The binder covered a patch of helices, strands and loops on putative 2'-deoxynucleoside 5'-phosphate N-hydrolase 1, a surface that mixes hydrophobic and charged side chains.

The target sequence was: MDIYFAGSIRGGRSDTALYADLIDVLENHGTVLTEHVGTDAVEKKEAVAGLTDVDIYEQDLAWLRQADVVVAEVTTPSLGVGYELGRAVAWEKPICCLYRPSSEHDLSAMIRGNDTVDLLEYETVAGVKADLEAFLHRH

The starting binder, a nanobody, was: QLQLVESGGGLVQAGGSMRLSCAASRNIQSYLMGWHRQAPGKQRELVAKILGTKTGYADSVKGRFTISRDNTKNTVYLQMNSLKVEDTAVYYCAALDLFLGKEYWGQGTQVTVSS

Modelled complex:
């Protein structure tokens, strides 16, 4: 199965490590396709020279459309994640949102109030693994 | 950990062709894949890159080199045609995770073009 994973990188290093652990869980169940950051986030890297915002948008949207399911870490707010979730809802894709209630960020009503998405509240990857795997198995 | 292993390098005559392979230890579909090279006494330079279906090339290799990928085999290729002595270098496969900002590099494979 193809799994699109989305999450905000604005939460810093601790979120990056958390996302890597979540992606490791998902990779046991399918091919993980990730949202890309814009070229500004990877400035001065030779490998990204010549990639435009259009290139990133078109590739990420193609992977979102290709995906069988969407898993989004929504603790740290992101316009990009919100946009992708809106597209996924319109395409009727199965969606699981992961949220950490201990964070400083309150979860938007646009996510919490949407009964077409599965919302999993968690604090650790180990604590959410079984529920996340159950979501993947249902779809 | 993503591991990358290059193969297919060796000795070739100028004007000849060679194909390099980069085998990945896991799925590479979401990665920006690239070939880089380093000639003796020079800095490492990007040769070719591929993201999804989009490709890019250094001016020095345009029209001669072609990057491709086979996601079912977790493999990236570099087809090198019309080789020149100036193409002599160690060629490295690289993967960049644009989401997490992590880079992965192979150990490199030597390409030697003789006149």
């Amino acid at each position: 199965m193809d799994i699109y994973f989305a999450g905000s990188i604005r939460g810093g290093r601790s979120d990056t490590a958390l996302y890597a652990d979540l992606i490791d869980v998902l990779e046991n169940h399918g091919t993980v396709l990730t949202e890309h950051v814009g070229t500004d986030a990877v400035e001065k890297k030779e490998a990204v020279a010549g990639l435009t915002d259009v290139d990133i948008y078109e590739q990420d949207l193609a992977w979102l459309r290709q995906a069988d399911v969407v898993v989004a870490e929504v603790t740290t707010p992101s316009l990009g994640v919100g946009y992708e979730l809106g597209r996924a809802v319109a395409w009727e894709k199965p969606i699981c949102c992961l949220y950490r209630p201990s964070s400083e960020h309150d979860l938007s009503a646009m996510i919490r109030g949407n009964d077409t998405v599965d919302l999993l509240e968690y604090e650790t990857v180990a604590g959410v693994k079984a529920d996340l795997e159950a979501f993947l198995h249902r779809h | 950990q993503l591991q990358l292993v290059e193969s297919g390098g060796g000795l070739v005559q100028a004007g000849g062709s060679m194909r390099l392979s980069c085998a990945a230890s896991r799925n590479i579909q979401s990665y920006l894949m690239g070939w880089h090279r380093q000639a003796p006494g020079k800095q490492r330079e990007l040769v070719a890159k591929i993201l999804g279906t989009k490709t890019g090339y250094a001016d020095s290799v345009k029209g001669r080199f072609t990057i491709s990928r086979d996601n079912t085999k977790n493999t990236v290729y570099l087809q090198m045609n019309s080789l020149k002595v100036e193409d002599t270098a160690v060629y490295y496969c690289a993967a960049l995770d644009l989401f997490l900002g992590k880079e992965y590099w192979g150990q490199g494979t030597q390409v030697t073009v003789s006149s």

Residues were numbered sequentially along each chain, without an antibody numbering scheme. Every structure and every verdict on binding came from prediction, not measurement.

At the start, the binder's CDR1 lay near target D24, E27, L33 and W63, and CDR2 reached target H36, A49 and D55. CDR3 met a region that included target F5, Y19 and A20.

The K54I variant was predicted to bind more strongly than the starting design. In CDR2, lysine had formed a salt bridge with target D55, whereas isoleucine simply rested against that residue. Binder L51 also lost touch with target L51. These contacts did not explain the gain, although a salt bridge can cost as much in shed water as it returns. K54I was carried forward.

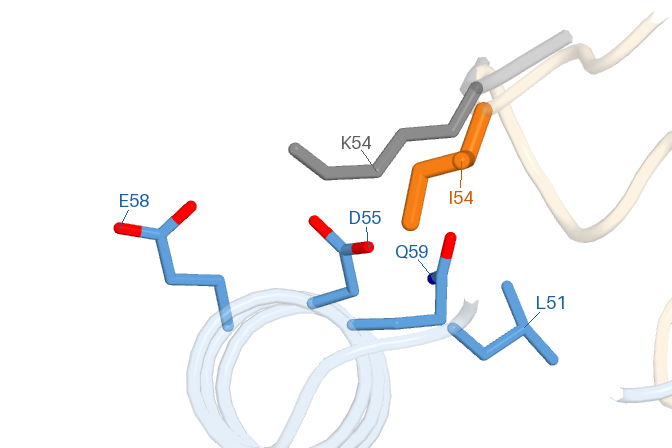
K54I is shown with the old side chain in gray, the new in orange, and target L51, D55, E58 and Q59 in blue. Each close-up shows one of several predicted models, with close polar atoms joined by dashes; some don't hold up in repeat predictions, and the text doesn't count them.

F99E made the binder far inferior to the best design so far in predicted binding. The CDR3 phenylalanine had nestled among target F5, G7, I9, Y19, I23, T34 and E35; with glutamate, the binder could not be placed reliably. A negative charge was probably costly in this largely hydrophobic pocket, especially beside target E35.

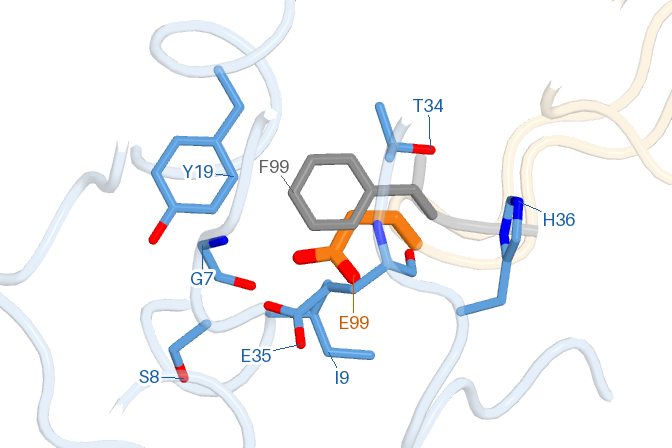
F99E is shown with target G7, I9, Y19, T34 and E35.

When L100N was introduced, the modelled complex was weaker. This CDR3 leucine had lain against target T16 and A20 on a helix, while asparagine only grazed target V42. Some contacts appeared elsewhere, but binder F99 lost target I23. The helix face seemed to prefer a nonpolar partner, and leucine stayed.

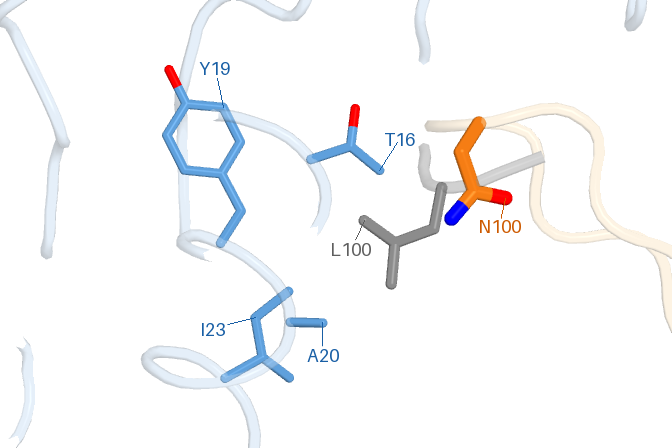
L100N is shown with target T16, Y19, A20 and I23.

The L51Y+F99I variant was predicted to bind far less strongly than the best design so far. Binder L51 had touched target W63 and binder F99 had filled its pocket, but no dependable arrangement emerged for the replacements. Branched isoleucine may have been a poor substitute for a flat ring, though either edit could have been responsible.

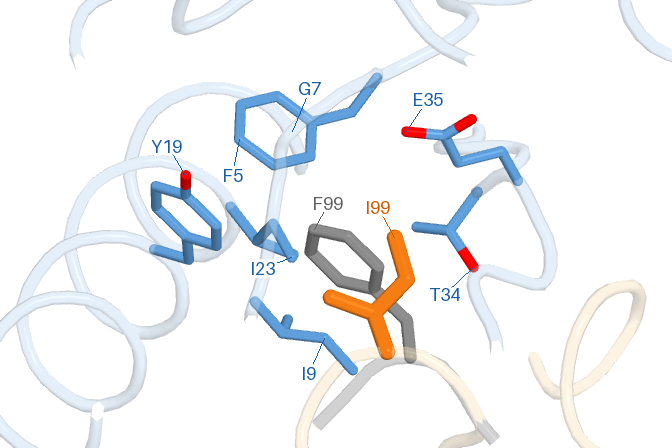
F99I is shown with target F5, I9, Y19, I23 and T34.

In computed binding, G52H+L96I left the binder far behind the best design so far. G52 in CDR2 had just brushed target Q59 and W63, and L96 in CDR3 had leaned on target K45. The new complex was too uncertain to interpret. Histidine might have crowded the loop, but its effect could not be separated from that of isoleucine.

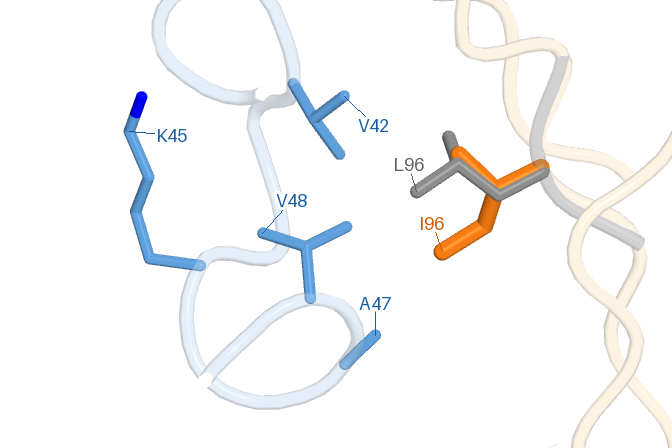
L96I is shown with target V42, K45, A47 and V48.

With L51F+L96Y, the predicted complex was tighter. At binder position 51, leucine had reached only target W63, whereas phenylalanine spanned target H36, L51, Q59 and W63. Binder Y96 kept target K45 and added A47. In CDR1, N27 and S30 gained hydrogen bonds to target V32 and T34, respectively, although R26 lost its salt bridge to target E27. The broader rings plausibly filled the interface better. Neither edit could claim the gain alone, and both were kept.

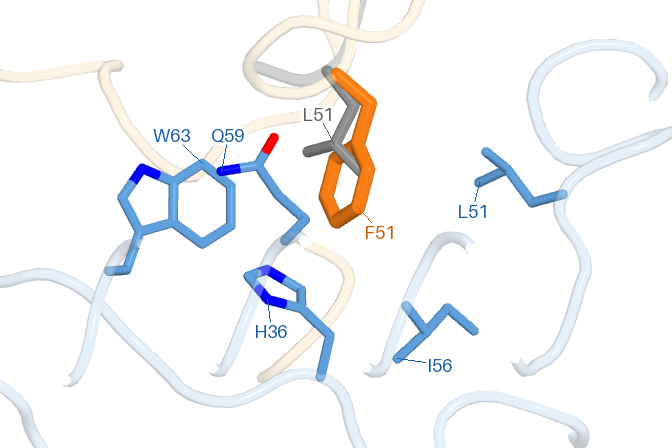
L51F is shown with target H36, L51, I56, Q59 and W63.

The F51E variant was expected to bind much less strongly than this new best design. Glutamate touched and hydrogen-bonded to target H36 but gave up target L51, Q59 and W63, and the recently gained CDR1 hydrogen bonds disappeared. A polar contact apparently could not replace the ring's broad packing.

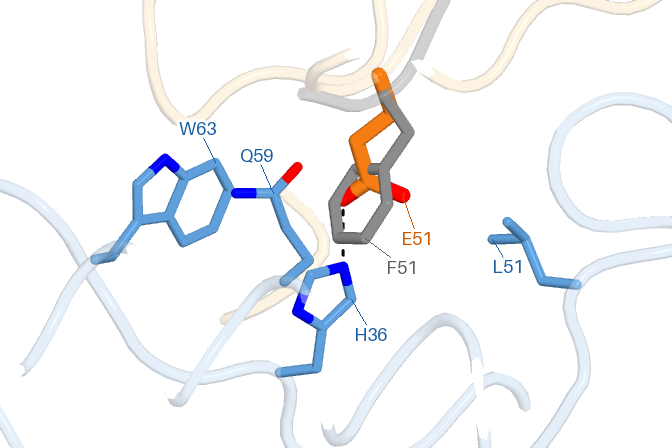
F51E is shown with target H36, L51, Q59 and W63.

G52E+F99M made the binder inferior to the best design so far in modelled affinity. Binder E52 settled against target Q59 and W63, which glycine had scarcely reached, and hydrogen-bonded to the tryptophan. Methionine remained in the CDR3 pocket but lost target I9, I23 and E35. Poorer filling may have mattered, as may the loss of glycine.

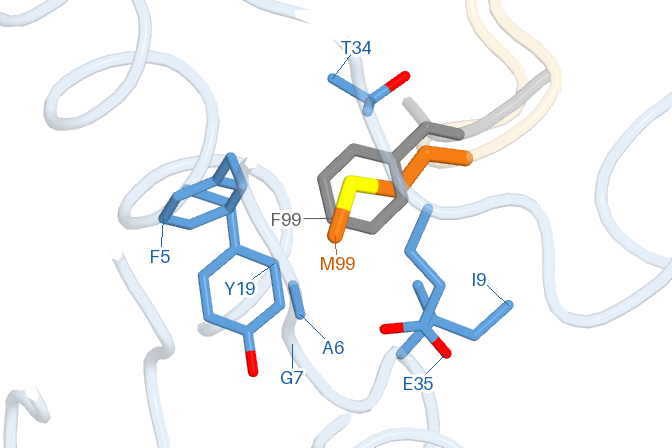
F99M is shown with target F5, G7, I9, Y19 and T34.

When Y31H was introduced, the computed complex was tighter. Neither tyrosine nor histidine at this CDR1 position made lasting contact with the target. Elsewhere, binder N27 gained a hydrogen bond to target E27, binder I54 reached target L51, and binder L100 reached target I23. The benefit was presumably indirect, perhaps through loop shape. Y31H was carried forward.

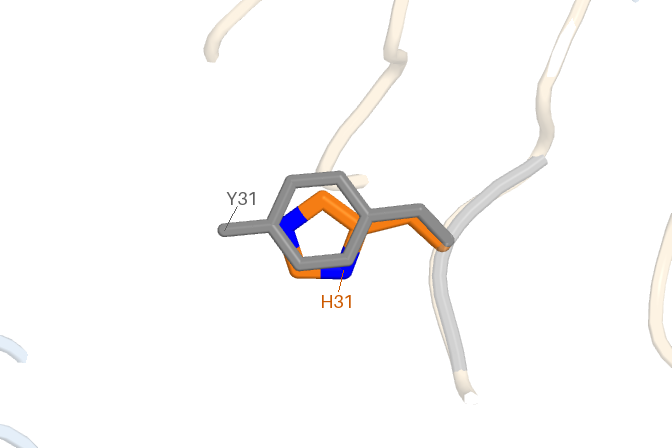
Y31H is shown with no target residue near enough to draw.

The F99W variant was predicted to bind less strongly than the best design so far. Tryptophan kept the pocket contacts except target E35 and hydrogen-bonded to the backbone of target G7. However, binder N27 and S30 lost hydrogen bonds, and binder L100 lost target I23. The larger ring may have fitted only by shifting the rest of the interface.

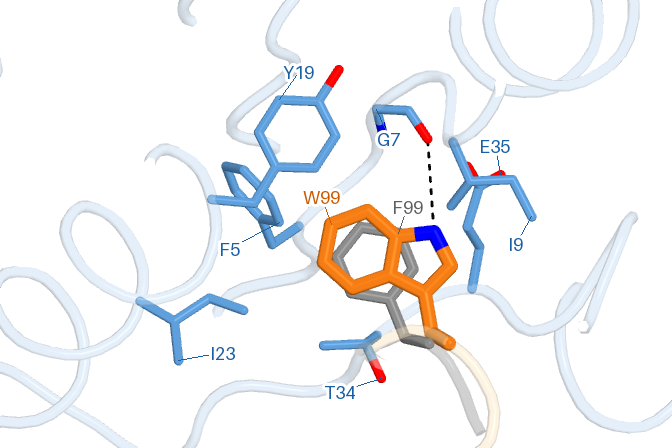
F99W is shown with target F5, G7, Y19, I23 and E35.

In predicted binding, N27H put the binder below the best design so far. Histidine preserved the hydrogen bond to target E27, exchanged a bond to the backbone of target V32 for one to G30, and touched target T31. The contacts offered no clear explanation, though compact asparagine may have suited the strand's backbone better.

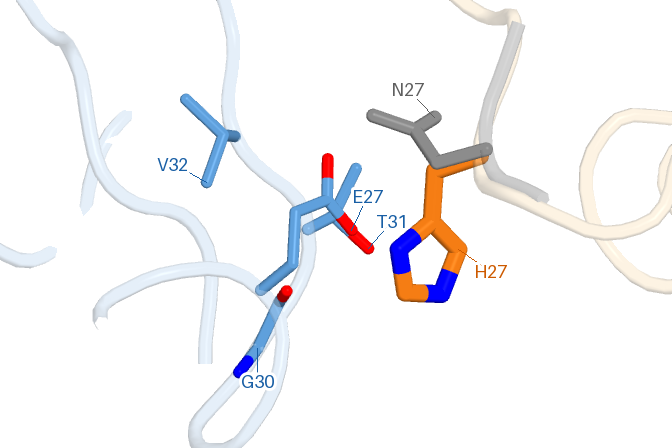
N27H is shown with target E27, G30, T31 and V32.

With G52D, the modelled complex was much weaker. Aspartate pressed against target Q59, which glycine had only skimmed. Neighbouring binder T53 lost its backbone hydrogen bond to that glutamine, and binder Q29 lost its bond to target Q66. Despite new contacts elsewhere, adding a side chain here seemed to disturb the seating of CDR2.

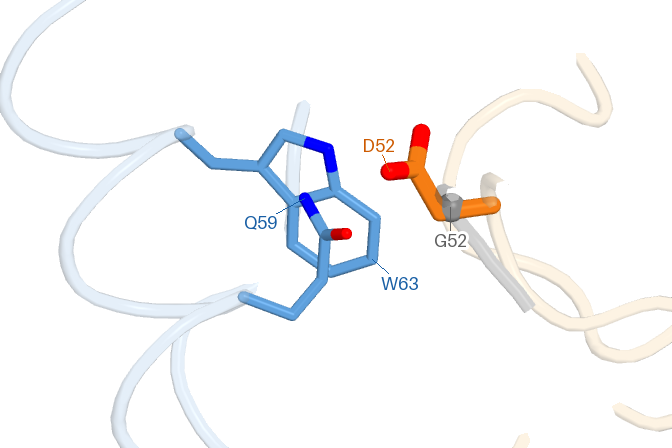
G52D is shown with target Q59 and W63.

The S30W+F99V variant was computed to bind far less strongly than the best design so far. Binder S30 had tucked against target L33 and W63 while hydrogen-bonding to target T34 and H36, and binder F99 had occupied the pocket. No trustworthy placement was found after the edits. Tryptophan could have been too bulky, valine too small, or both.

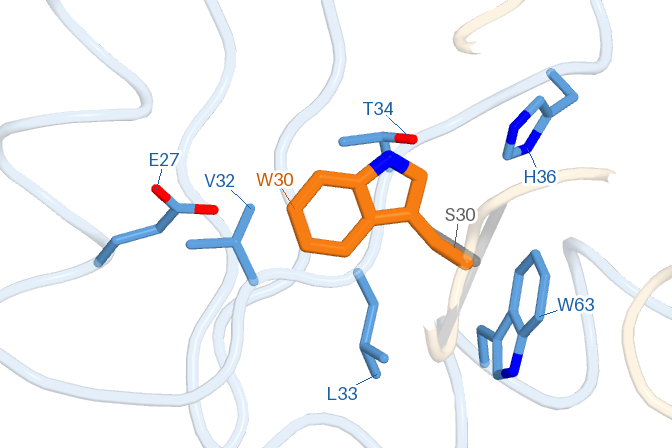
S30W is shown with target L33, T34, H36 and W63.

K49D+F99K made the binder far inferior in expected affinity. At CDR2 position 49, lysine had hydrogen-bonded to the backbone of target A47 and A49, while aspartate bonded to that of V48 and A49. Binder K99 formed a salt bridge with target E35 but lost target I9, I23 and T34. The charge pair probably failed to repay the lost packing, though K49D may also have contributed.

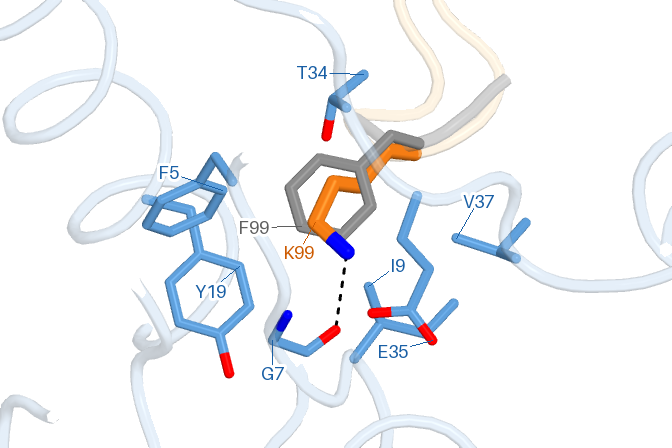
F99K is shown with target F5, G7, Y19, T34 and E35.

When F51G was introduced, the predicted complex was much weaker. The ring had covered target H36, L51, Q59 and W63, whereas glycine held no consistent contact, and binder I54 also lost target D55. As with glutamate, removing hydrophobic bulk here appeared to loosen the surrounding interface.

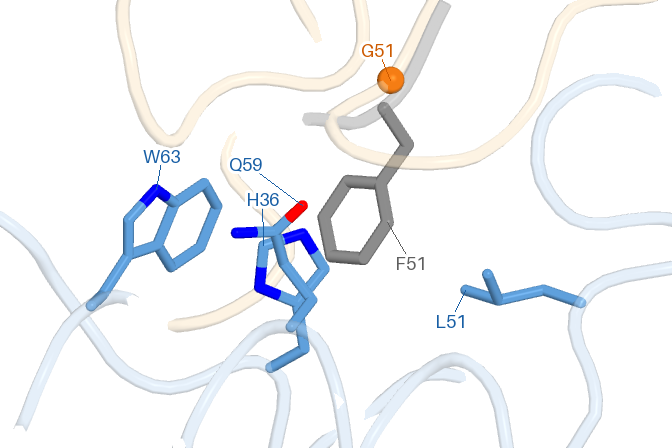
F51G is shown with target H36, L51, Q59 and W63.

The best design overall carried Y31H+L51F+K54I+L96Y. Its interface was modelled with confidence, and it was predicted to bind far better than the start.

Its sequence was: QLQLVESGGGLVQAGGSMRLSCAASRNIQSHLMGWHRQAPGKQRELVAKIFGTITGYADSVKGRFTISRDNTKNTVYLQMNSLKVEDTAVYYCAAYDLFLGKEYWGQGTQVTVSS

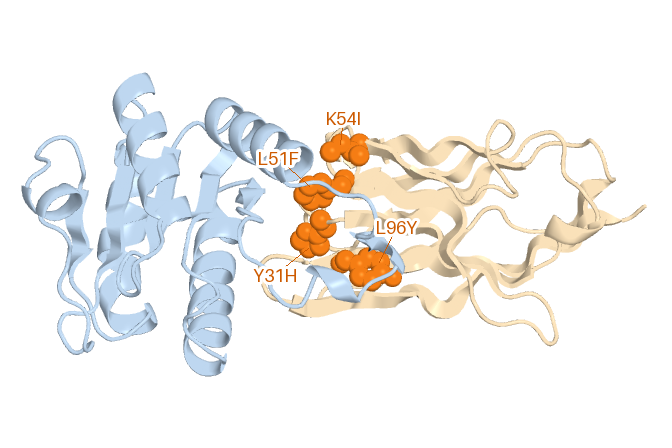
The final complex is shown with the target in pale blue, the binder in pale orange, and side chains that differ from the start as orange spheres.

Against this target, the predictions favored a binder anchored by phenylalanines: F99 in the pocket around target F5, I9, Y19 and I23, and F51 across target H36, L51, Q59 and W63. Nonpolar L100 and I54 supported these anchors, and Y96 was favored in company with F51. The preferred CDR1 had small hydrogen-bonding residues, N27 and S30, although serine was never changed alone, along with H31, which seemed to act indirectly. The predictions disfavored charge at either anchor, loss of bulk at binder position 51, a larger ring at 99 and a polar residue at 100. Every variant that replaced binder G52 also fared worse, so glycine remained the favored choice there.